Student: The target is a cyclic di-GMP receptor, an atypical PilZ domain-containing protein from Pseudomonadota.

Target sequence: MDRLNRVLSQEGVSYFTAIPLSWHPEAELSDGDIAVWMYGNVTLLRALATIEAMQPELDGDLGAGVGKVLERLEFKIDLTLSLVAKLLTQHAVRPSTCPVFVSAEGMEWISKEAAMEGDDIVISAYISPKLPQPLVLPAKIKSIQSESGGTRIYATFTHLSEEAQDWLSRTVFRYHRREVQQHSR

Starting minibinder: MSKEERNAFGEWQSEYQLEKYERYYGDEDTEESKLLKEIIEGLADPDLTPEEILLNIYIVLKKI

Backbone model:
């Protein structure tokens, strides 16, 4: 449980999560880098949507033994994917987890690093423990606010391809719905 | 860089998988449930070697 409130980004559907996130300033973006990042982003978001669509949405209406076996099978597949992701990221420097609000338009988080409005940045964010690579999202810092724990940053995404924007929006909406439903469990 | 910084991804993975484990195996005290819990806790272990990770993958797949 965290205490991050959505302060700077007040429009649109969002979800809240704690994920490994880092960012760095990037004054010059090449079309080649953007293309590579957008291809990777689409690939990861499509893979995630596919994996999560395969999760059983069973309410226990199968026989008690069959339903439980299917749920445990899905769990073991998820665990295997997490182990594969750990193997693939074992030698990389990975960022610390960070509470963040994620929307289709941007992200809001608290950073210990200095930031300035208008800065062009690249955000790296791991959105699932089952996926071995982060989303790589060019953005512009739209607003900041000083806080005792650091600098609150709201950055809006830039240079997203149409397809990357579409898949990101679908993922944000799916996770927002999941977040709303979590209070019933 | 500290051990905590180096292993934040693994700790995130472990917390995620422990929540699911409790949902499906929380009341169970079998050899399988104990082994799966150990493998999940291993996600948070920064010193786990690639060979140990591969063995854990094999074990999870064989128990399917």
């Amino acid at each position: 449980m965290d205490r991050l409130n959505r302060v700077l980004s007040q429009e649109g559907v969002s979800y809240f999560t704690a994920i490994p996130l880092s960012w760095h300033p990037e004054a010059e973006l090449s079309d080649g880098d953007i293309a590579v990042w957008m291809y990777g982003n689409v690939t990861l978001l499509r893979a995630l949507a596919t994996i999560e669509a395969m999760q059983p949405e069973l309410d226990g209406d199968l026989g008690a033994g069959v339903g439980k076996v299917l749920e445990r099978l899905e769990f073991k597949i998820d665990l295997t994917l997490s182990l594969v992701a750990k193997l693939l990221t074992q030698h990389a420097v990975r960022p610390s987890t960070c509470p963040v609000f994620v929307s289709a338009e941007g992200m809001e988080w608290i950073s210990k690093e200095a930031a300035m409005e208008g800065d062009d940045i690249v955000i790296s964010a791991y959105i699932s423990p089952k996926l071995p690579q982060p989303l790589v999202l060019p953005a512009k810092i739209k607003s900041i606010q000083s806080e005792s724990g650091g600098t609150r940053i709201y950055a809006t995404f830039t240079h997203l391809s149409e397809e990357a924007q579409d898949w990101l929006s679908r993922t944000v909406f799916r996770y927002h719905r999941r977040e709303v439903q979590q209070h019933s469990r | 860089m500290s051990k905590e910084e180096r292993n934040a991804f693994g700790e995130w993975q472990s917390e995620y998988q422990l929540e699911k484990y409790e949902r499906y195996y929380g009341d169970e005290d079998t050899e399988e449930s104990k082994l799966l819990k150990e493998i999940i806790e291993g996600l948070a272990d920064p010193d786990l070697t690639p060979e140990e990770i591969l063995l854990n993958i094999y074990i999870v797949l064989k128990k399917i």

Tutor: All structures and binding changes here are computed predictions, not experimental observations.

Student: What does E5Q/A8I/Y25N do to the binder?

Tutor: It is expected to reduce affinity. In the starting design, Y25 rests against target R72 and F75, and A8 against target S96. Asparagine may cover less surface and isoleucine may crowd its site, but the mutant has no reliable modelled pose to check this against.

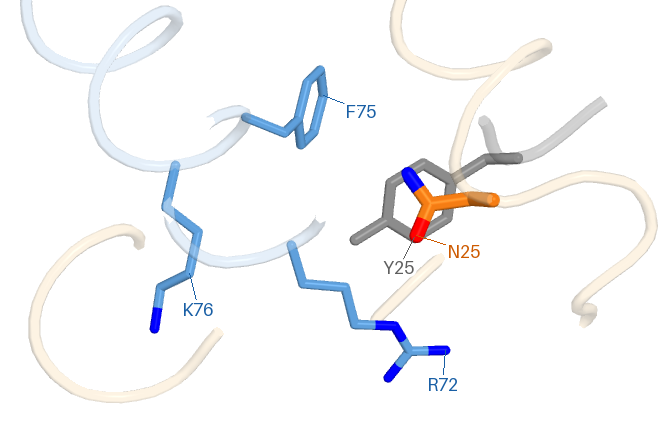
Y25N near target R72, F75 and K76, with the old side chain gray, the new one orange and target residues blue. Only one of the repeated predictions is pictured each time, with dashes for its possible hydrogen bonds; only those that persist from model to model count as bonds in the text.

Student: And E5D/Y16Q/I64V?

Tutor: That is computed to be unfavorable. The parent's Y16 lies on target P129 and K130, and its I64 on target L73 and K76. Smaller side chains could weaken both patches, though the mutant's placement is uncertain.

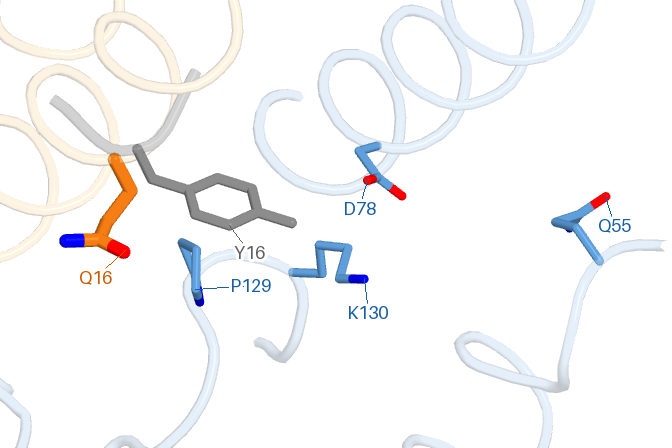
Y16Q with target D78, P129 and K130.

Student: How does M1I/F9Y/P50T compare?

Tutor: Predicted affinity is about the same, so the parent stays. I1 still touches target V93. The ring at position 9 trades target A85 for P20, and T50 hydrogen-bonds to target Q90, but binder I53 loses target L83. Gains and losses may cancel.

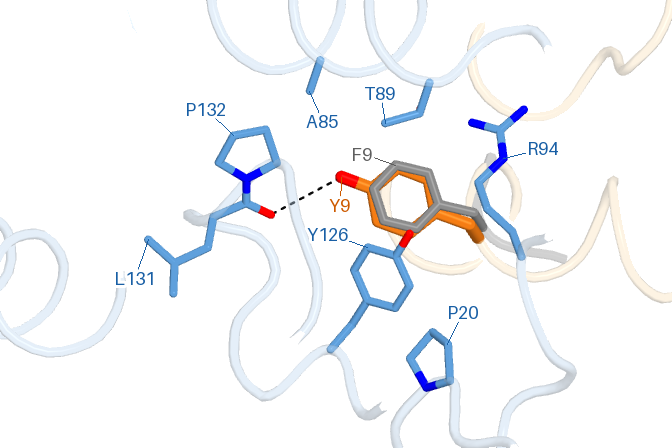
F9Y among target P20, A85, R94 and Y126.

Student: What about W12L/Q13F/V60Y?

Tutor: This mutant is expected to be a weaker binder, with no dependable pose. The parent's W12 nestles among target I19, P20 and Y126 through P129, a site leucine probably underfills. Phenylalanine cannot make Q13's hydrogen bonds to the target backbone, and tyrosine may crowd V60's place beside target K76 and L79.

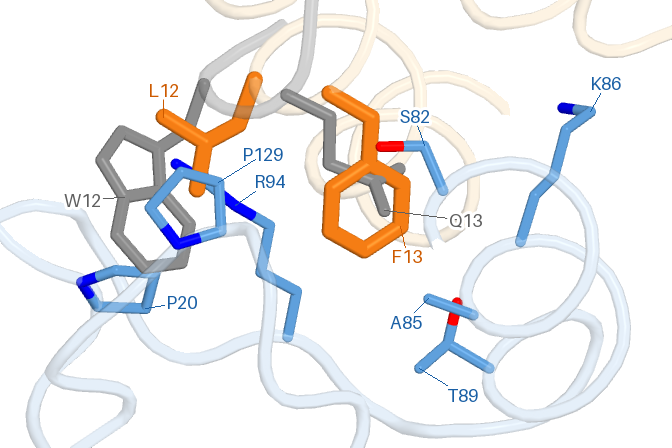
W12L/Q13F with target P20, S82 and P129.

Student: What happens with R6L/Y24F/L61M?

Tutor: The combination is computed to be unfavorable. In the parent, Y24 lies against target E71 and F75, L61 meets target T80, and R6 has no lasting contact. The new arrangement is too uncertain to explain the decline.

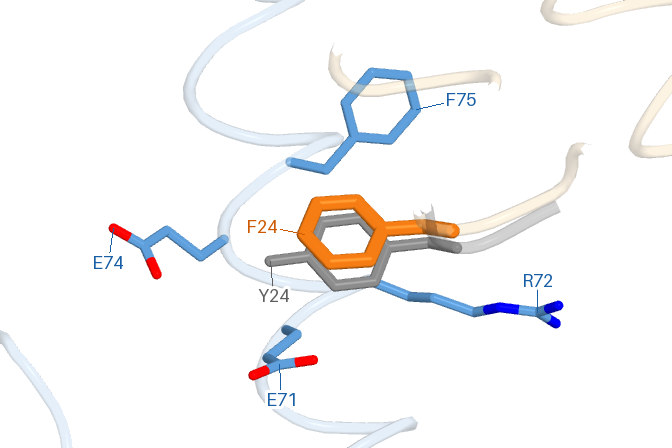
Y24F beside target E71, R72 and F75.

Student: And K20Y/L54F/L61F?

Tutor: Affinity is expected to change little, and the parent is retained. Y20 keeps target F75 but gives up lysine's salt bridge to target D78. F54 and F61 lose steady contact with target L87 and T80, respectively, suggesting these contacts are dispensable here.

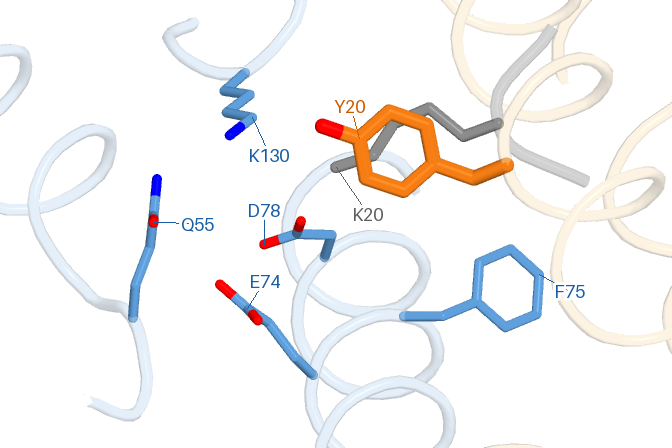
K20Y near target F75 and D78.

Student: How does N7E/Q17H/L36M fare?

Tutor: It is expected to reduce affinity. The parent's N7 and L36 only graze the target, while Q17 hydrogen-bonds to target S82 and the D78 backbone. Histidine might fit there poorly, but no trustworthy pose emerges.

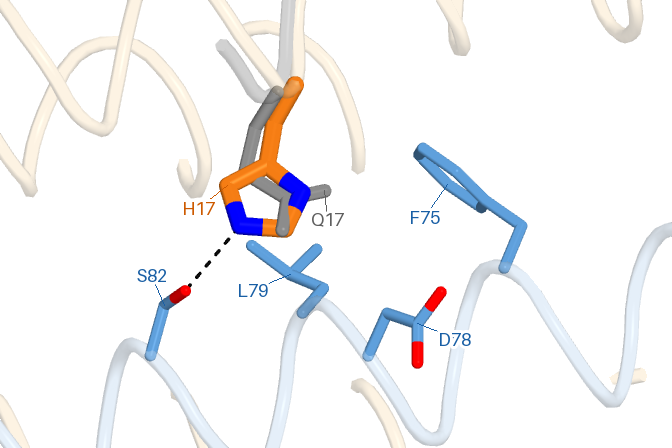
Q17H with target F75, D78, L79 and S82.

Student: What about F9Y/Q17F/Y58F?

Tutor: This is expected to be a stronger binder and becomes the parent. F17 replaces glutamine's hydrogen bonds with packing across target F75, D78, L79 and S82, although binder K20 loses its salt bridge. Y9 again reaches target P20, and F58 makes no steady contact. Since F9Y appeared in a neutral mutant, F17 covering this partly hydrophobic helix face is a plausible but unproven cause.

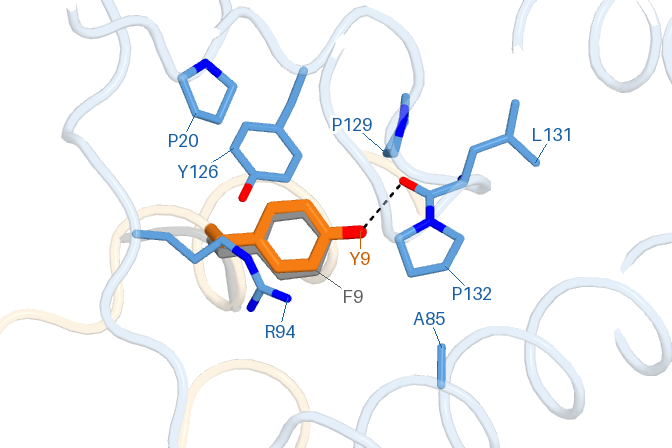
F9Y beside target P20, R94 and Y126.

Student: And A8S/K20Q/L43F on that parent?

Tutor: These substitutions are computed to be favorable, and all carry forward. Serine's hydroxyl lets S8 hydrogen-bond to target T97, while Q20 stays on target F75. F43 retains leucine's packing on target L79, S82 and L83 and extends it to K86, losing a backbone hydrogen bond there. Either the polar contact or the broader ring could help.

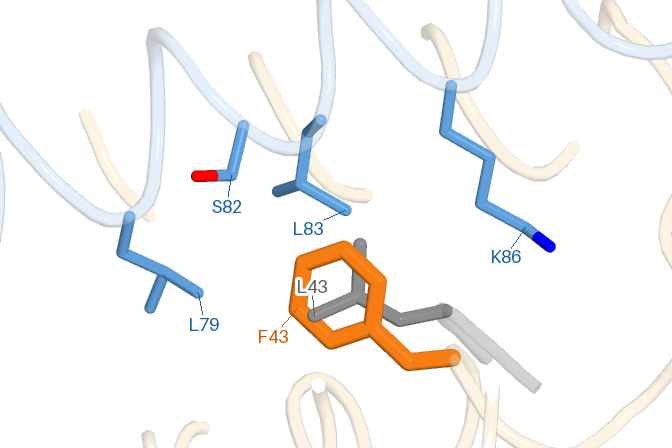
L43F against target L79, S82, L83 and K86.

Student: What does W12Y/Y25F do?

Tutor: It is expected to reduce affinity sharply. F25 preserves tyrosine's contacts with target R72 and F75. Y12 gains a hydrogen bond to the target Y126 backbone, but loses the one to A18 and the packing on T97, Y126 and I127. That points to tryptophan's larger ring as important, although it is not changed alone.

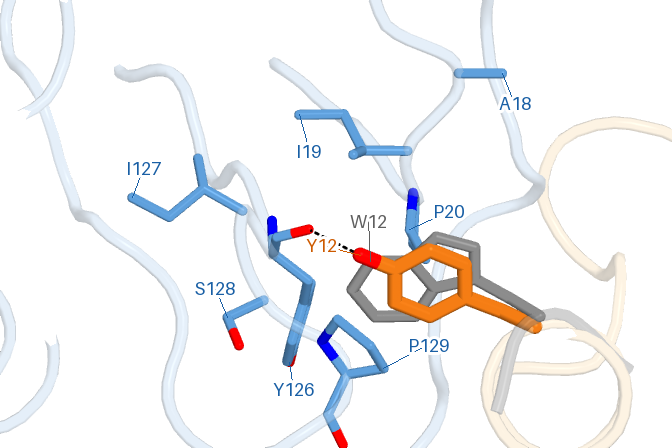
W12Y among target A18, I19, P20 and Y126 through P129.

Student: How about L48I/L55F?

Tutor: The pair is expected to enhance affinity, making this the parent. I48 keeps the backbone hydrogen bond to target Q90, and position 55 still has no steady contact, so the local contacts don't explain it. Elsewhere, binder R6 and N7 gain hydrogen bonds to the backbones of target I110 and T97, respectively, while S8 loosens. The effect may be indirect, and it comes despite R6 approaching the like-charged target K112.

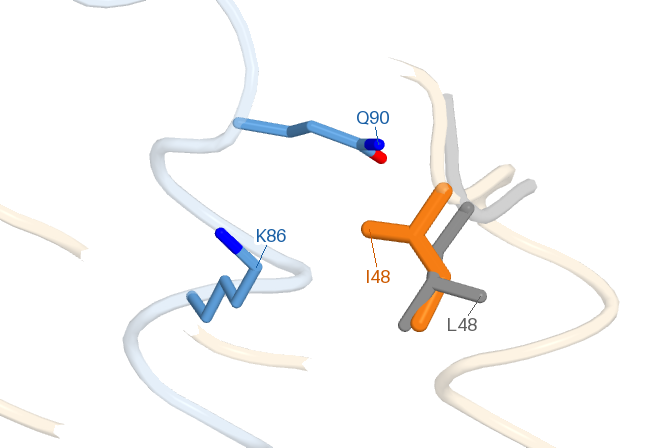
L48I near target K86 and Q90.

Student: And E28Q/L61M/K63L?

Tutor: That mutant is expected to be a much weaker binder. Neutral Q28 cannot keep glutamate's salt bridge to target R72. M61 still meets target T80, and L63 makes a backbone hydrogen bond to target K76. The new bonds from binder R6 and N7 also disappear, so the damage may extend beyond the lost charge.

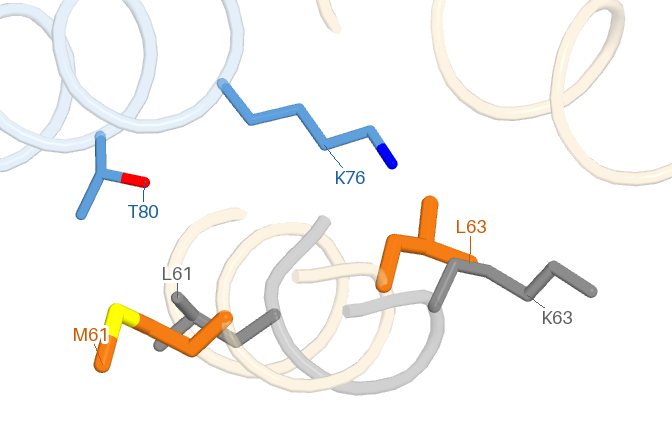
L61M/K63L with target K76 and T80.

Student: What about S8A/Y9F/F43L?

Tutor: Restoring these starting residues is computed to be strongly unfavorable. A8 touches target S96, but F9 lacks the hydroxyl for tyrosine's hydrogen bond to target R94, and L43 no longer packs against target L79 or K86. The R6 and N7 bonds go too. This supports the parent's trio as a group.

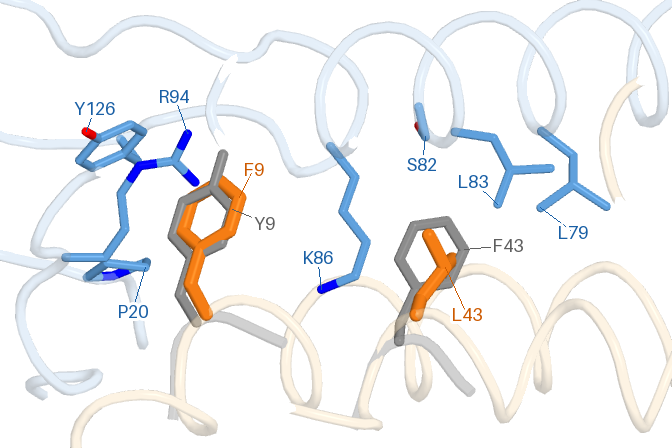
Y9F/F43L with target P20, L79, K86 and R94.

Student: How does D27Q/E28Q turn out?

Tutor: It is expected to reduce affinity. The parent's D27 and E28 form salt bridges with target K68 and R72, respectively, and glutamines preserve neither. Both mutants containing E28Q decline, consistent with this basic patch preferring acidic partners. Binder Y9 and Q13 also lose hydrogen bonds.

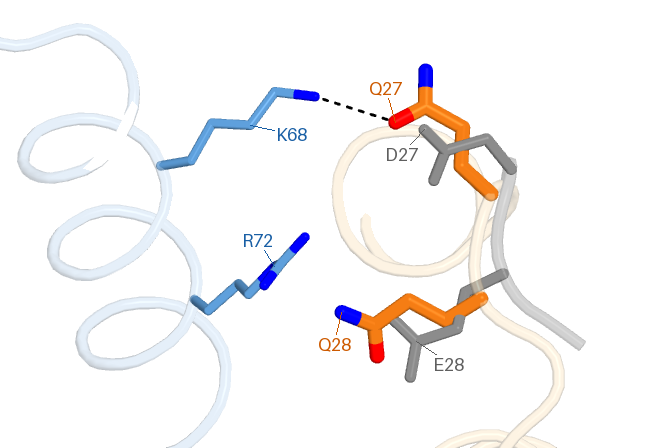
D27Q/E28Q facing target K68 and R72.

Student: And I53M/L61S?

Tutor: A much weaker binder is expected. M53 touches the same target residues as isoleucine, L83, K86 and L87, while the small, polar S61 loses target T80. An earlier mutant with L61F lost that contact without a predicted penalty, so it is an incomplete explanation. Altered helix packing may contribute, as may the loss once again of the R6 and N7 bonds.

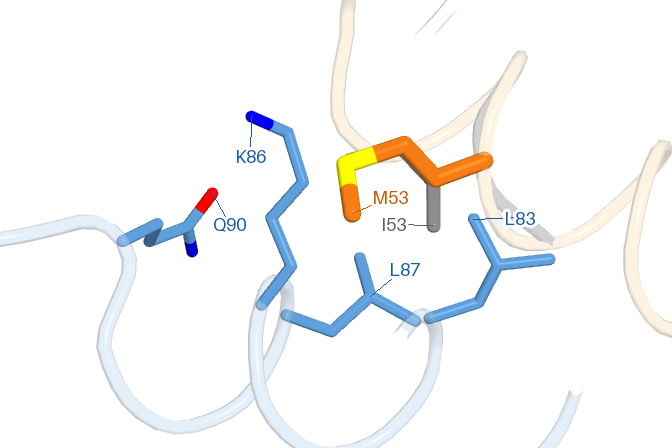
I53M beside target L83, K86 and L87.

Student: What happens with Y16M/F43Y/I53T?

Tutor: This is computed to be highly unfavorable. M16 keeps target P129 but loses K130, and T53 keeps target L83 but loses K86 and L87. Y43 hydrogen-bonds to the target backbone at L79 and L83 while packing less broadly. The binder shifts and sheds the R6 and N7 bonds. New polar contacts apparently fail to repay the lost packing.

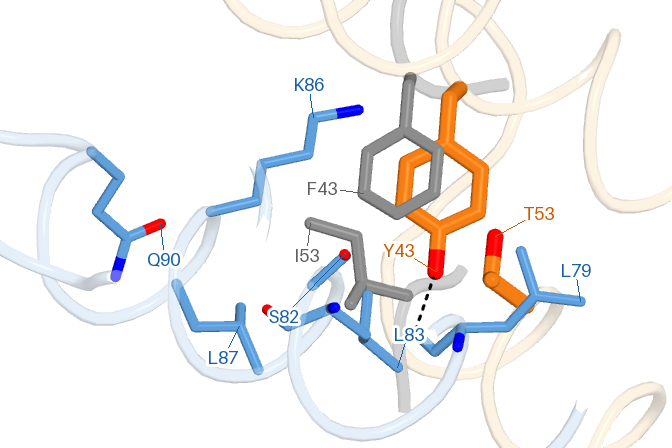
F43Y/I53T with target L79, L83, K86 and L87.

Student: Which design is best overall?

Tutor: The parent carrying A8S/F9Y/Q17F/K20Q/L43F/L48I/L55F/Y58F. It is expected to be a much stronger binder than the starting design, and its interface is modelled with confidence.

Final sequence: MSKEERNSYGEWQSEYFLEQYERYYGDEDTEESKLLKEIIEGFADPDITPEEILFNIFIVLKKI

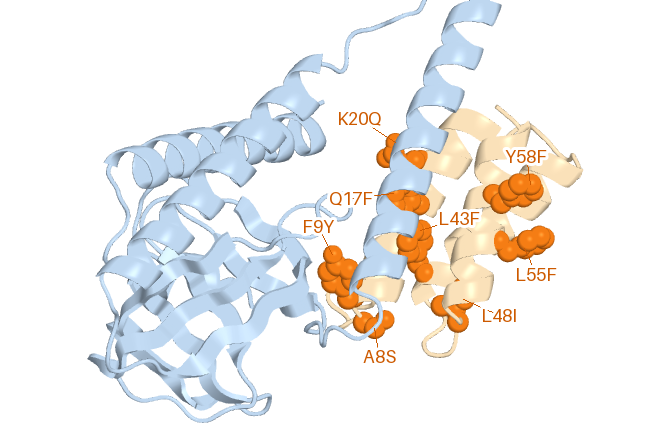
The final complex, with the target pale blue, the binder pale orange and side chains that differ from the start as orange spheres.

Student: So what does this target want from a binder?

Tutor: The predictions favor broad hydrophobic coverage of the target helix from F75 to L87, using binder F17, F43 and I53, supported by I57 and V60. Around target P20 and Y126 through K130, they favor large aromatics: W12, Y16 and Y9, whose hydroxyl also reaches target R94. Binder Y24 and Y25 cover target F75, and acidic D27 and E28 complement target K68 and R72. The backbone-directed bonds from binder R6 and N7 accompany the best design.

They argue against shrinking W12, neutralizing the acidic loop, or making positions 43 and 53 more polar. Because every mutant combines substitutions, these preferences for individual positions remain inferences.